A tryptophan is the only aromatic residue in the site examined on the target, a MarR family protein from Tsukamurella tyrosinosolvens. The binder was a 68-residue helical minibinder. Every structure and every statement about binding below is a prediction from a modelled interface, and none was measured.

Target sequence: MARPDRGLRRLRLLVEVETRLWKGLEDRLADAGLPRLGSVETMNVIASGRQVRPLDVATALVITPGAATKIIERLVQARMLERVASTDDRRSHTLRLTDRGESALADSSDLADKYFAEHWPADERFDAFLAAYRNRLLDR

Starting binder sequence: MSAAERARELLKQMDEALDDPERFNELVDEFREAAAAARAEGTDEEDLREILNYFHKNLRSAKFITGQ

Predicted starting complex, target first:
């Protein structure tokens, strides 16, 4: 027996799972005195790339340029991130983590690993399924 | 102004309100109404897709800024 709203129920399920996981990890980071998850993701993009610019952060995280600017300013103000002037263009800056930022990212990553060990299916085939599904959605 | 133009203007206001959850949520409600009107007015599918894609970026952005 097919119900008219089966697709909407699947969407709601995915949204609820993502929302609860995000909120749970945010709460753990806050309890540990670590940066918000959006800031952690920003630092991770910067740590993983070479000559990362603010617009590269916005693109990688699928957020607006204004949002990337706000997060970057918060991280600079917290001395976790610094701007590095380009040798070719004084107005063109790349981003790099400070020692404080590197430590915060490492601690946040360790905490996230522990969080997902508790709240992620114990079957590694689930990860493979999700990756295949994401790739199928990207191909359309 | 068309509903599509109004929706695009609301997206700019949402970008400015990313760290003000009460104002941001009011703008989300206004955007949903404008987007529905834009669809009803027959806005080009590519234009509508661009408008909705940016809206999703705003929603993600607010989450990244406030954790909500």
């Amino acid at each position: 027996m097919a119900r008219p709203d089966r697709g909407l129920r699947r969407l709601r399920l995915l949204v609820e799972v993502e929302t609860r996981l995000w909120k749970g990890l945010e709460d753990r980071l806050a309890d540990a005195g670590l940066p918000r998850l959006g800031s952690v993701e920003t630092m991770n993009v910067i740590a993983s790339g070479r000559q990362v610019r603010p617009l590269d952060v916005a693109t990688a995280l699928v957020i607006t340029p204004g949002a990337a600017t706000k997060i970057i300013e918060r991280l600079v103000q917290a001395r976790m991130l610094e701007r590095v002037a380009s040798t070719d263009d004084r107005r063109s800056h790349t981003l790099r983590l400070t020692d404080r930022g590197e430590s915060a990212l490492a601690d946040s990553s360790d905490l996230a690993d522990k969080y997902f060990a508790e709240h992620w299916p114990a079957d590694e085939r689930f990860d493979a399924f999700l990756a295949a599904y994401r790739n199928r959605l990207l191909d359309r | 102004m068309s509903a599509a133009e109004r929706a695009r203007e609301l997206l700019k206001q949402m970008d400015e309100a990313l760290d003000d959850p009460e104002r941001f949520n009011e703008l989300v409600d206004e955007f949903r109404e404008a987007a529905a009107a834009a669809r009803a007015e027959g806005t080009d599918e590519e234009d509508l897709r661009e408008i909705l894609n940016y809206f999703h970026k705003n929603l993600r952005s607010a989450k990244f800024i406030t954790g909500q």

All mutations were made in the binder, and each mutant was compared with the working design, the best obtained up to that point.

## Mutant 1

Under D19->E and N58->V, predicted affinity moved upward. In a binder loop, D19 had formed a salt bridge with target K70. The longer glutamate kept it, packed against K70 and added a bridge to target R74. Position 58, in helix 3, only grazed target T64 before and after. The extra bridge was a plausible cause, though untested alone, and both mutations were carried forward.

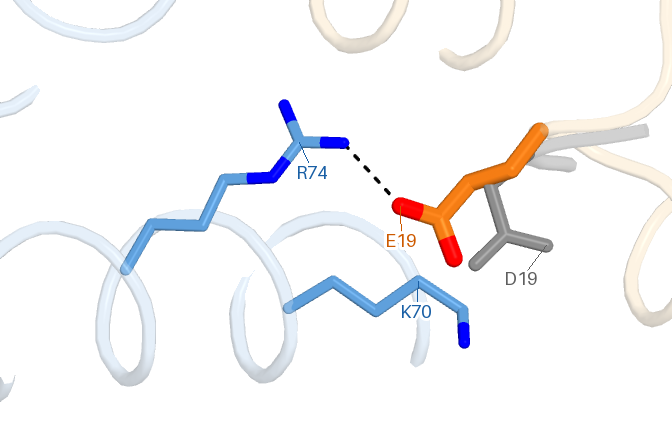
D19->E beside target K70 and R74, with the old side chain gray, the new one orange and target residues blue. The close-ups each come from a single predicted structure, whose polar contacts are dashed; the text counts only contacts that most of the models share.

## Mutant 2

Built from the working design, the mutant with D15->L and R60->I was predicted to be much the weaker binder. D15, in helix 1, had hydrogen-bonded to target T64, and R60, in helix 3, to the backbone of target L61 and V62. Their hydrophobic replacements still lay against this loop but could not form those bonds, which probably explained the loss. Neither was kept.

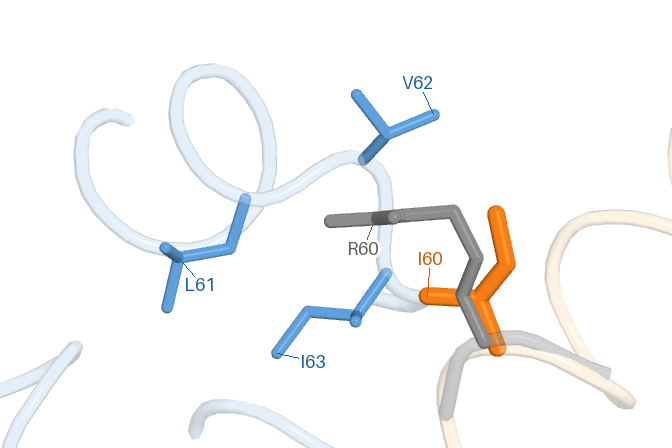
R60->I beside target L61, V62 and I63.

## Mutant 3

K57->L with G67->A gave a predicted affinity loss and was discarded. In helix 3, leucine extended the packing of position 57 from target V62 to I63 and T64. Loop residue G67 had brushed target W22, E26 and R36, whereas alanine made no lasting contact. These changes did not clearly explain the result.

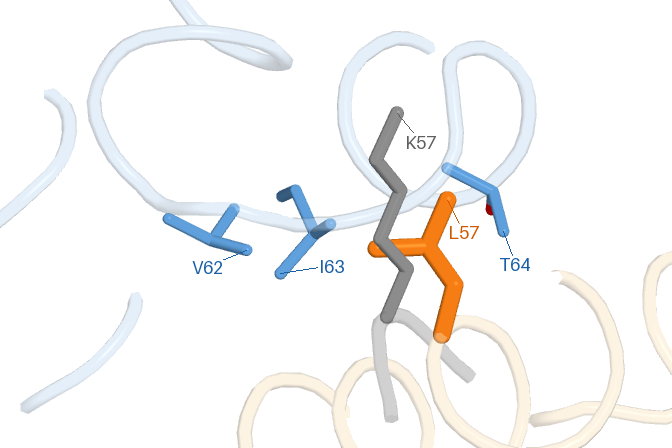
K57->L beside target V62, I63 and T64.

## Mutant 4

If tested, E19->A with T66->V was expected to come out behind the working design. Alanine lost the salt bridges to target K70 and R74 and the packing on K70, perhaps the larger cost. Position 66, at the end of helix 3, still hydrogen-bonded through its backbone to target R36. The pair was dropped.

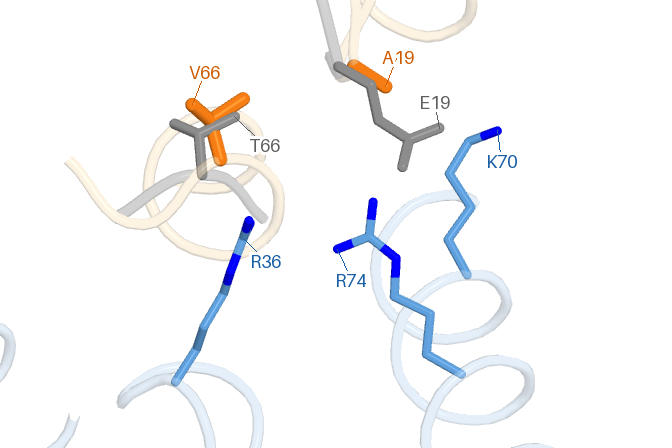
E19->A and T66->V with target R36, K70 and R74.

## Mutant 5

Under V58->Y and I65->M, modelled affinity fell sharply. In helix 3, methionine preserved the packing of I65 on target A67, K70 and I71 and its backbone hydrogen bond to target R74. Tyrosine settled onto target T64, while binder D15 and Y54 lost their contacts there, suggesting that the ring crowded them out. The working design stood.

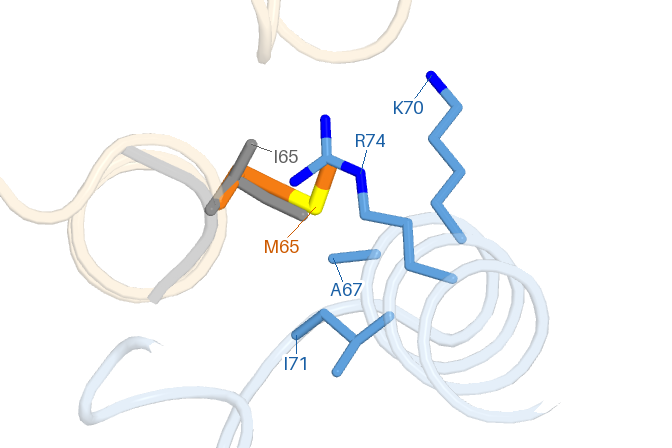
I65->M with target A67, K70, I71 and R74.

## Mutant 6

The mutant carrying D15->Q and F64->V was computed to be the weaker binder and was set aside. F64, in helix 3, had occupied a pocket formed by target W22, G38, E41, L61, I63 and I71, and the smaller valine no longer reached E41 or L61. Glutamine lost the hydrogen bond to target T64. Binder L18 also left target A67, and binder R60 lost its bond to target V62. Either mutation could have been responsible.

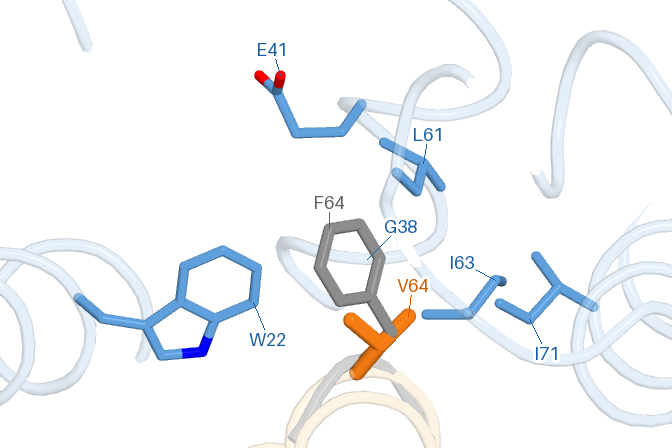
F64->V among target W22, G38, E41, L61, I63 and I71.

## Mutant 7

E19->Q with F64->H produced a large predicted affinity loss. Neutral glutamine rested on target K70 without either salt bridge. Histidine retained only target W22, G38 and I63, and its smaller, more polar ring probably suited the largely hydrophobic pocket poorly. Neither mutation was retained.

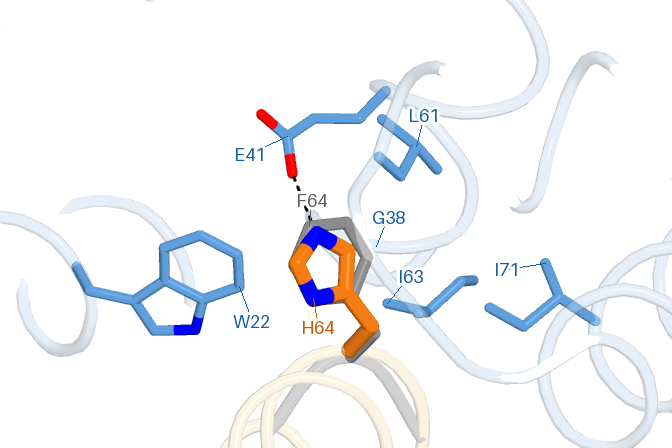
F64->H among target W22, G38, E41, L61, I63 and I71.

## Mutant 8

In a test, K63->R with T66->N was expected to finish level with the working design, which stayed in place. In helix 3, arginine reproduced the lysine's salt bridge to target E18 and its packing on target W22. The bond from position 66 to target R36 survived, as it required only the binder's backbone. Binder F64 lost contact with target E41 at no evident cost.

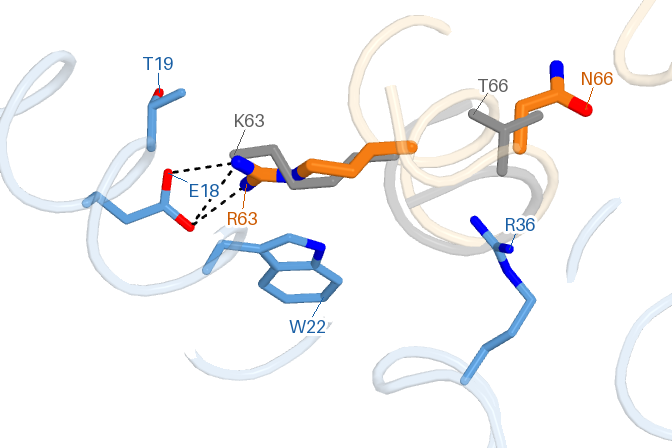
K63->R and T66->N with target E18, T19, W22 and R36.

## Mutant 9

Under A62->F and I65->L, predicted affinity rose. Leucine engaged target A67, K70, I71 and R74 as isoleucine had. Position 62, in helix 3, made no stable target contact in either form, and binder K57 lost its packing on target V62. The contacts did not explain the gain, although a subtler fit or altered packing within the binder was possible. Both mutations entered the working design.

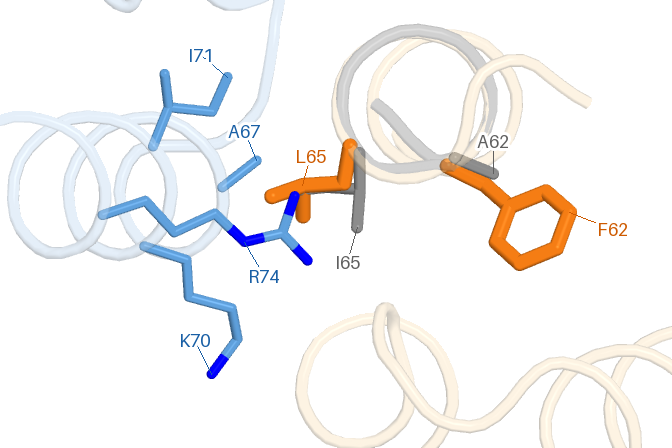
I65->L and A62->F with target A67, K70, I71 and R74.

## Mutant 10

Made from the new working design, the mutant with K57->R and F64->Y was predicted to bind neither more strongly nor more weakly. Arginine added target V62 to the lysine's contacts with I63 and T64. Tyrosine matched phenylalanine against target W22, G38, E41, L61 and I63, suggesting that the pocket had room for a hydroxyl. The pair was not adopted.

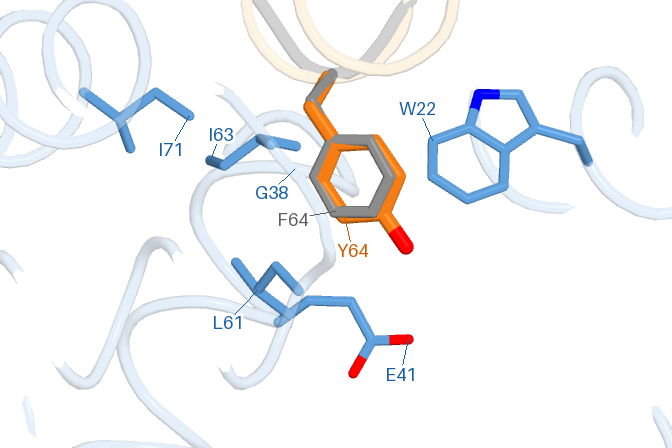
F64->Y among target W22, G38, E41, L61, I63 and I71.

## Mutant 11

R60->M with T66->D led to a predicted affinity loss and was rejected. Methionine touched target I63 but gave up the arginine's hydrogen bonds to the backbone of target L61 and V62, and binder K57 left target T64. Aspartate kept the backbone bond to target R36. As in mutant 2, the missing donor at position 60 was a likely contributor.

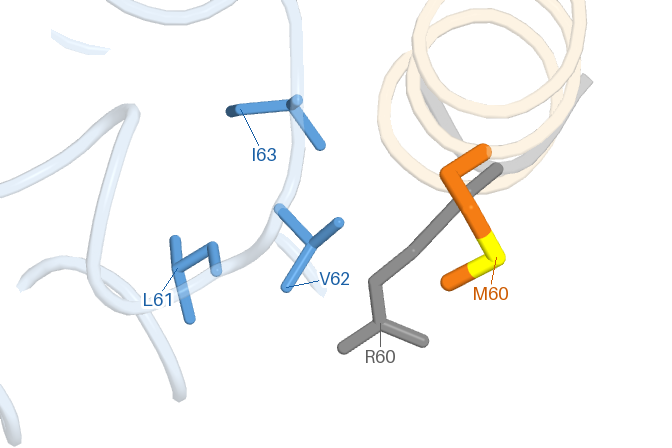
R60->M beside target L61, V62 and I63.

## Mutant 12

If assayed, E19->M with F64->S was expected to trail the working design. Methionine stayed against target K70 but could not pair with target R74. Serine only skimmed the pocket, presumably leaving it underfilled, and binder R60 lost its bond to target L61. Both mutations were dropped.

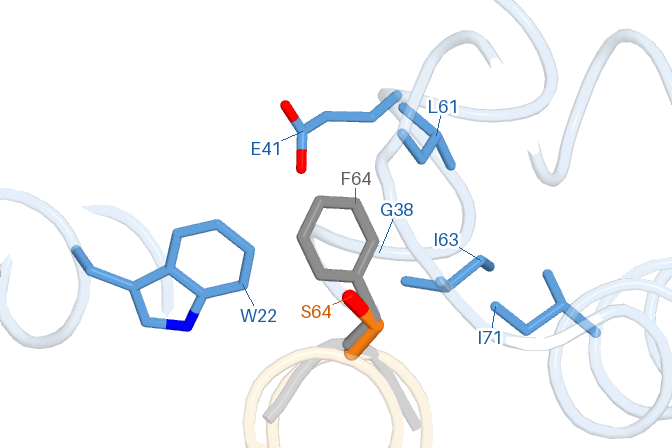
F64->S among target W22, G38, E41, L61, I63 and I71.

## Mutant 13

Under K63->V and F64->Q, computed affinity moved steeply downward. Valine remained on target W22 but forfeited the salt bridge to target E18. Glutamine lost target E41 and L61, and binder K57 slipped off target T64. Weakening neighbouring charged and aromatic contacts together may have accounted for the size of the drop. The working design was unchanged.

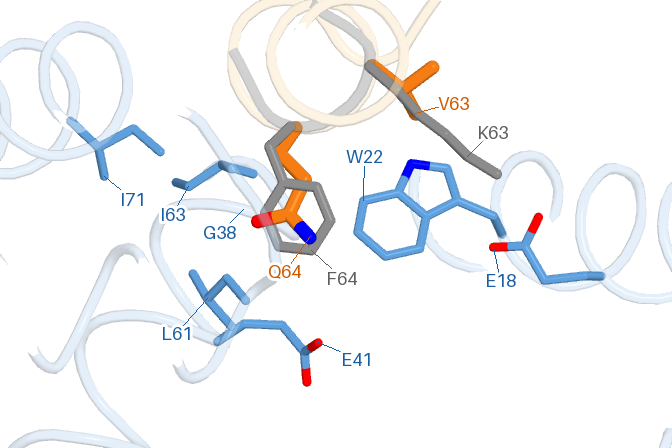
F64->Q and K63->V with target E18, W22, G38, E41, L61, I63 and I71.

## Mutant 14

The mutant combining E19->Q and F64->Y was modelled as neither the stronger nor the weaker binder and was not kept. Tyrosine preserved the pocket contacts, while glutamine lost the bridge to target R74. Binder K57 gained target V62, and binder L65 lost target A67. The bridge thus appeared dispensable here, which pointed to histidine as the main liability in mutant 7, although the backgrounds differed.

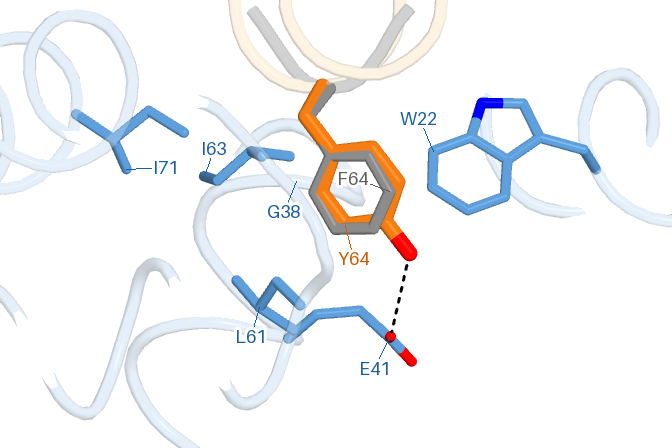
F64->Y with target W22, G38, E41, L61, I63 and I71.

## Mutant 15

L18->E with L65->F brought a large predicted affinity loss. Loop position 18 exchanged packing on target A67 for a salt bridge to target K70, which also gained a bond from the backbone of binder D15. Phenylalanine lay on target K70 and R74, keeping its backbone bond but leaving A67 and I71. The new polar contacts apparently could not replace the hydrophobic ones, and the pair was discarded.

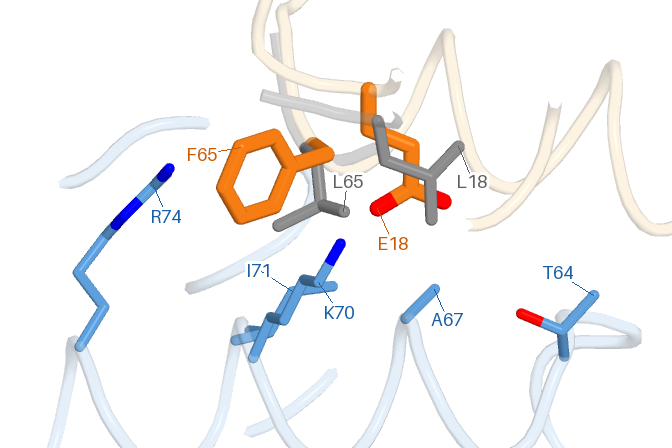
L65->F and L18->E with target T64, A67, K70, I71 and R74.

## Mutant 16

If tested, L11->S with F64->Y was expected to come out ahead of the working design. Position 11, in helix 1, had no persistent target contact before or after, and tyrosine met the same pocket residues as phenylalanine. Binder K57 gained packing on target V62, binder R60 gained target I63, and binder L65 traded target A67 for R74. Because tyrosine had appeared in two neutral mutants, serine may have helped indirectly, but it was never tried alone. Both were carried forward.

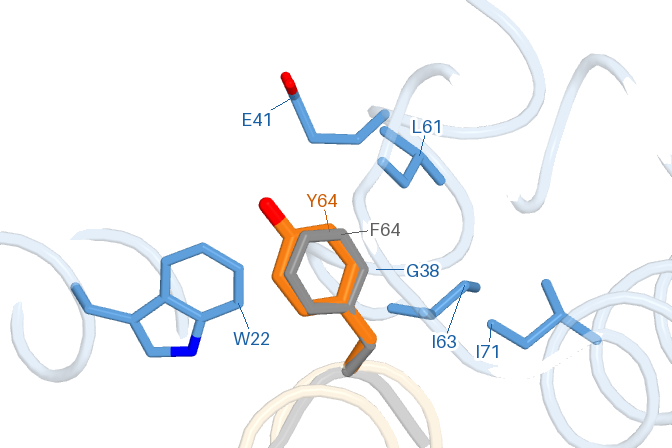
F64->Y beside target W22, G38, E41, L61, I63 and I71.

## Mutant 17

Under K57->Q and R60->K, predicted affinity barely moved. Lysine kept the hydrogen bond to the backbone of target L61, but both positions lost target V62, and binder S61 stopped packing on target I63. Glutamine added a bond to the backbone of target I63, which may have compensated. The working design was retained.

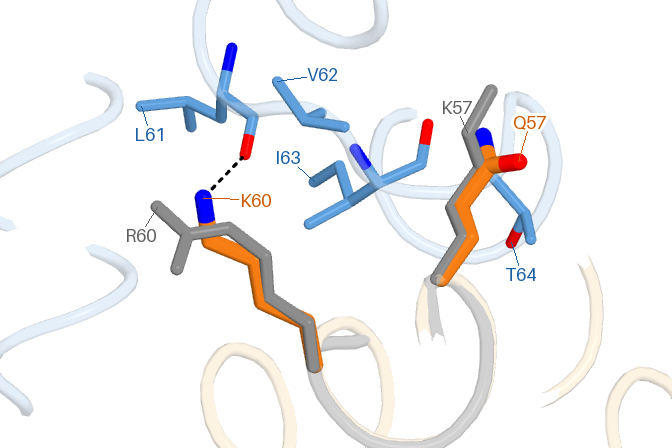
K57->Q and R60->K with target L61, V62, I63 and T64.

## Mutant 18

The mutant with D15->L and Y64->Q was predicted to be a far weaker binder and was rejected. It could not be placed reliably on the target, so its contacts were unknown. Removing both the aspartate that bonded to target T64 and the ring that filled the pocket was a plausible cause.

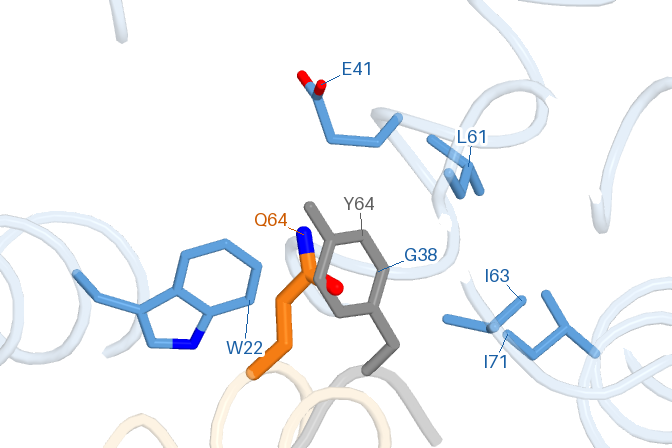
Y64->Q laid onto the working design's pose, with target W22, G38, E41, L61, I63 and I71.

## The final design and the target's preferences

Mutant 16 was the best overall, carrying L11->S, D19->E, N58->V, A62->F, F64->Y and I65->L. Its interface was modelled with confidence, and its predicted binding was far better than that of the starting design.

Final binder sequence: MSAAERARELSKQMDEALEDPERFNELVDEFREAAAAARAEGTDEEDLREILNYFHKVLRSFKYLTGQ

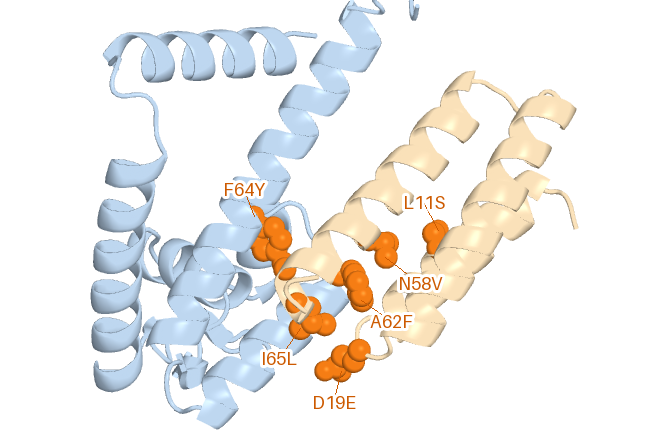
The final complex, with the target pale blue, the binder pale orange and side chains that differ from the start as orange spheres.

Binder helix 3 carried most of the interface. The predictions favored phenylalanine or tyrosine at position 64, in the pocket beside target W22, and leucine or isoleucine at 65, against target K70 and I71. They also favored a positive side chain at 63 for target E18, and arginine or lysine at 60 to donate hydrogen bonds to the target loop's backbone. Binder D15, Y54 and S61 held target T64, while binder L18 covered target A67. Glutamate suited position 19, near target K70 and R74, although glutamine was tolerated in one pairing. Position 57 accepted long polar side chains, and 66 bonded through its backbone.

Because mutations came in pairs, individual liabilities remained inferences. The predictions disfavored small or strongly polar residues at binder position 64, hydrophobic replacements at 15, 19, 60 and 63, bulky rings at 58 and 65, and a negative charge at 18.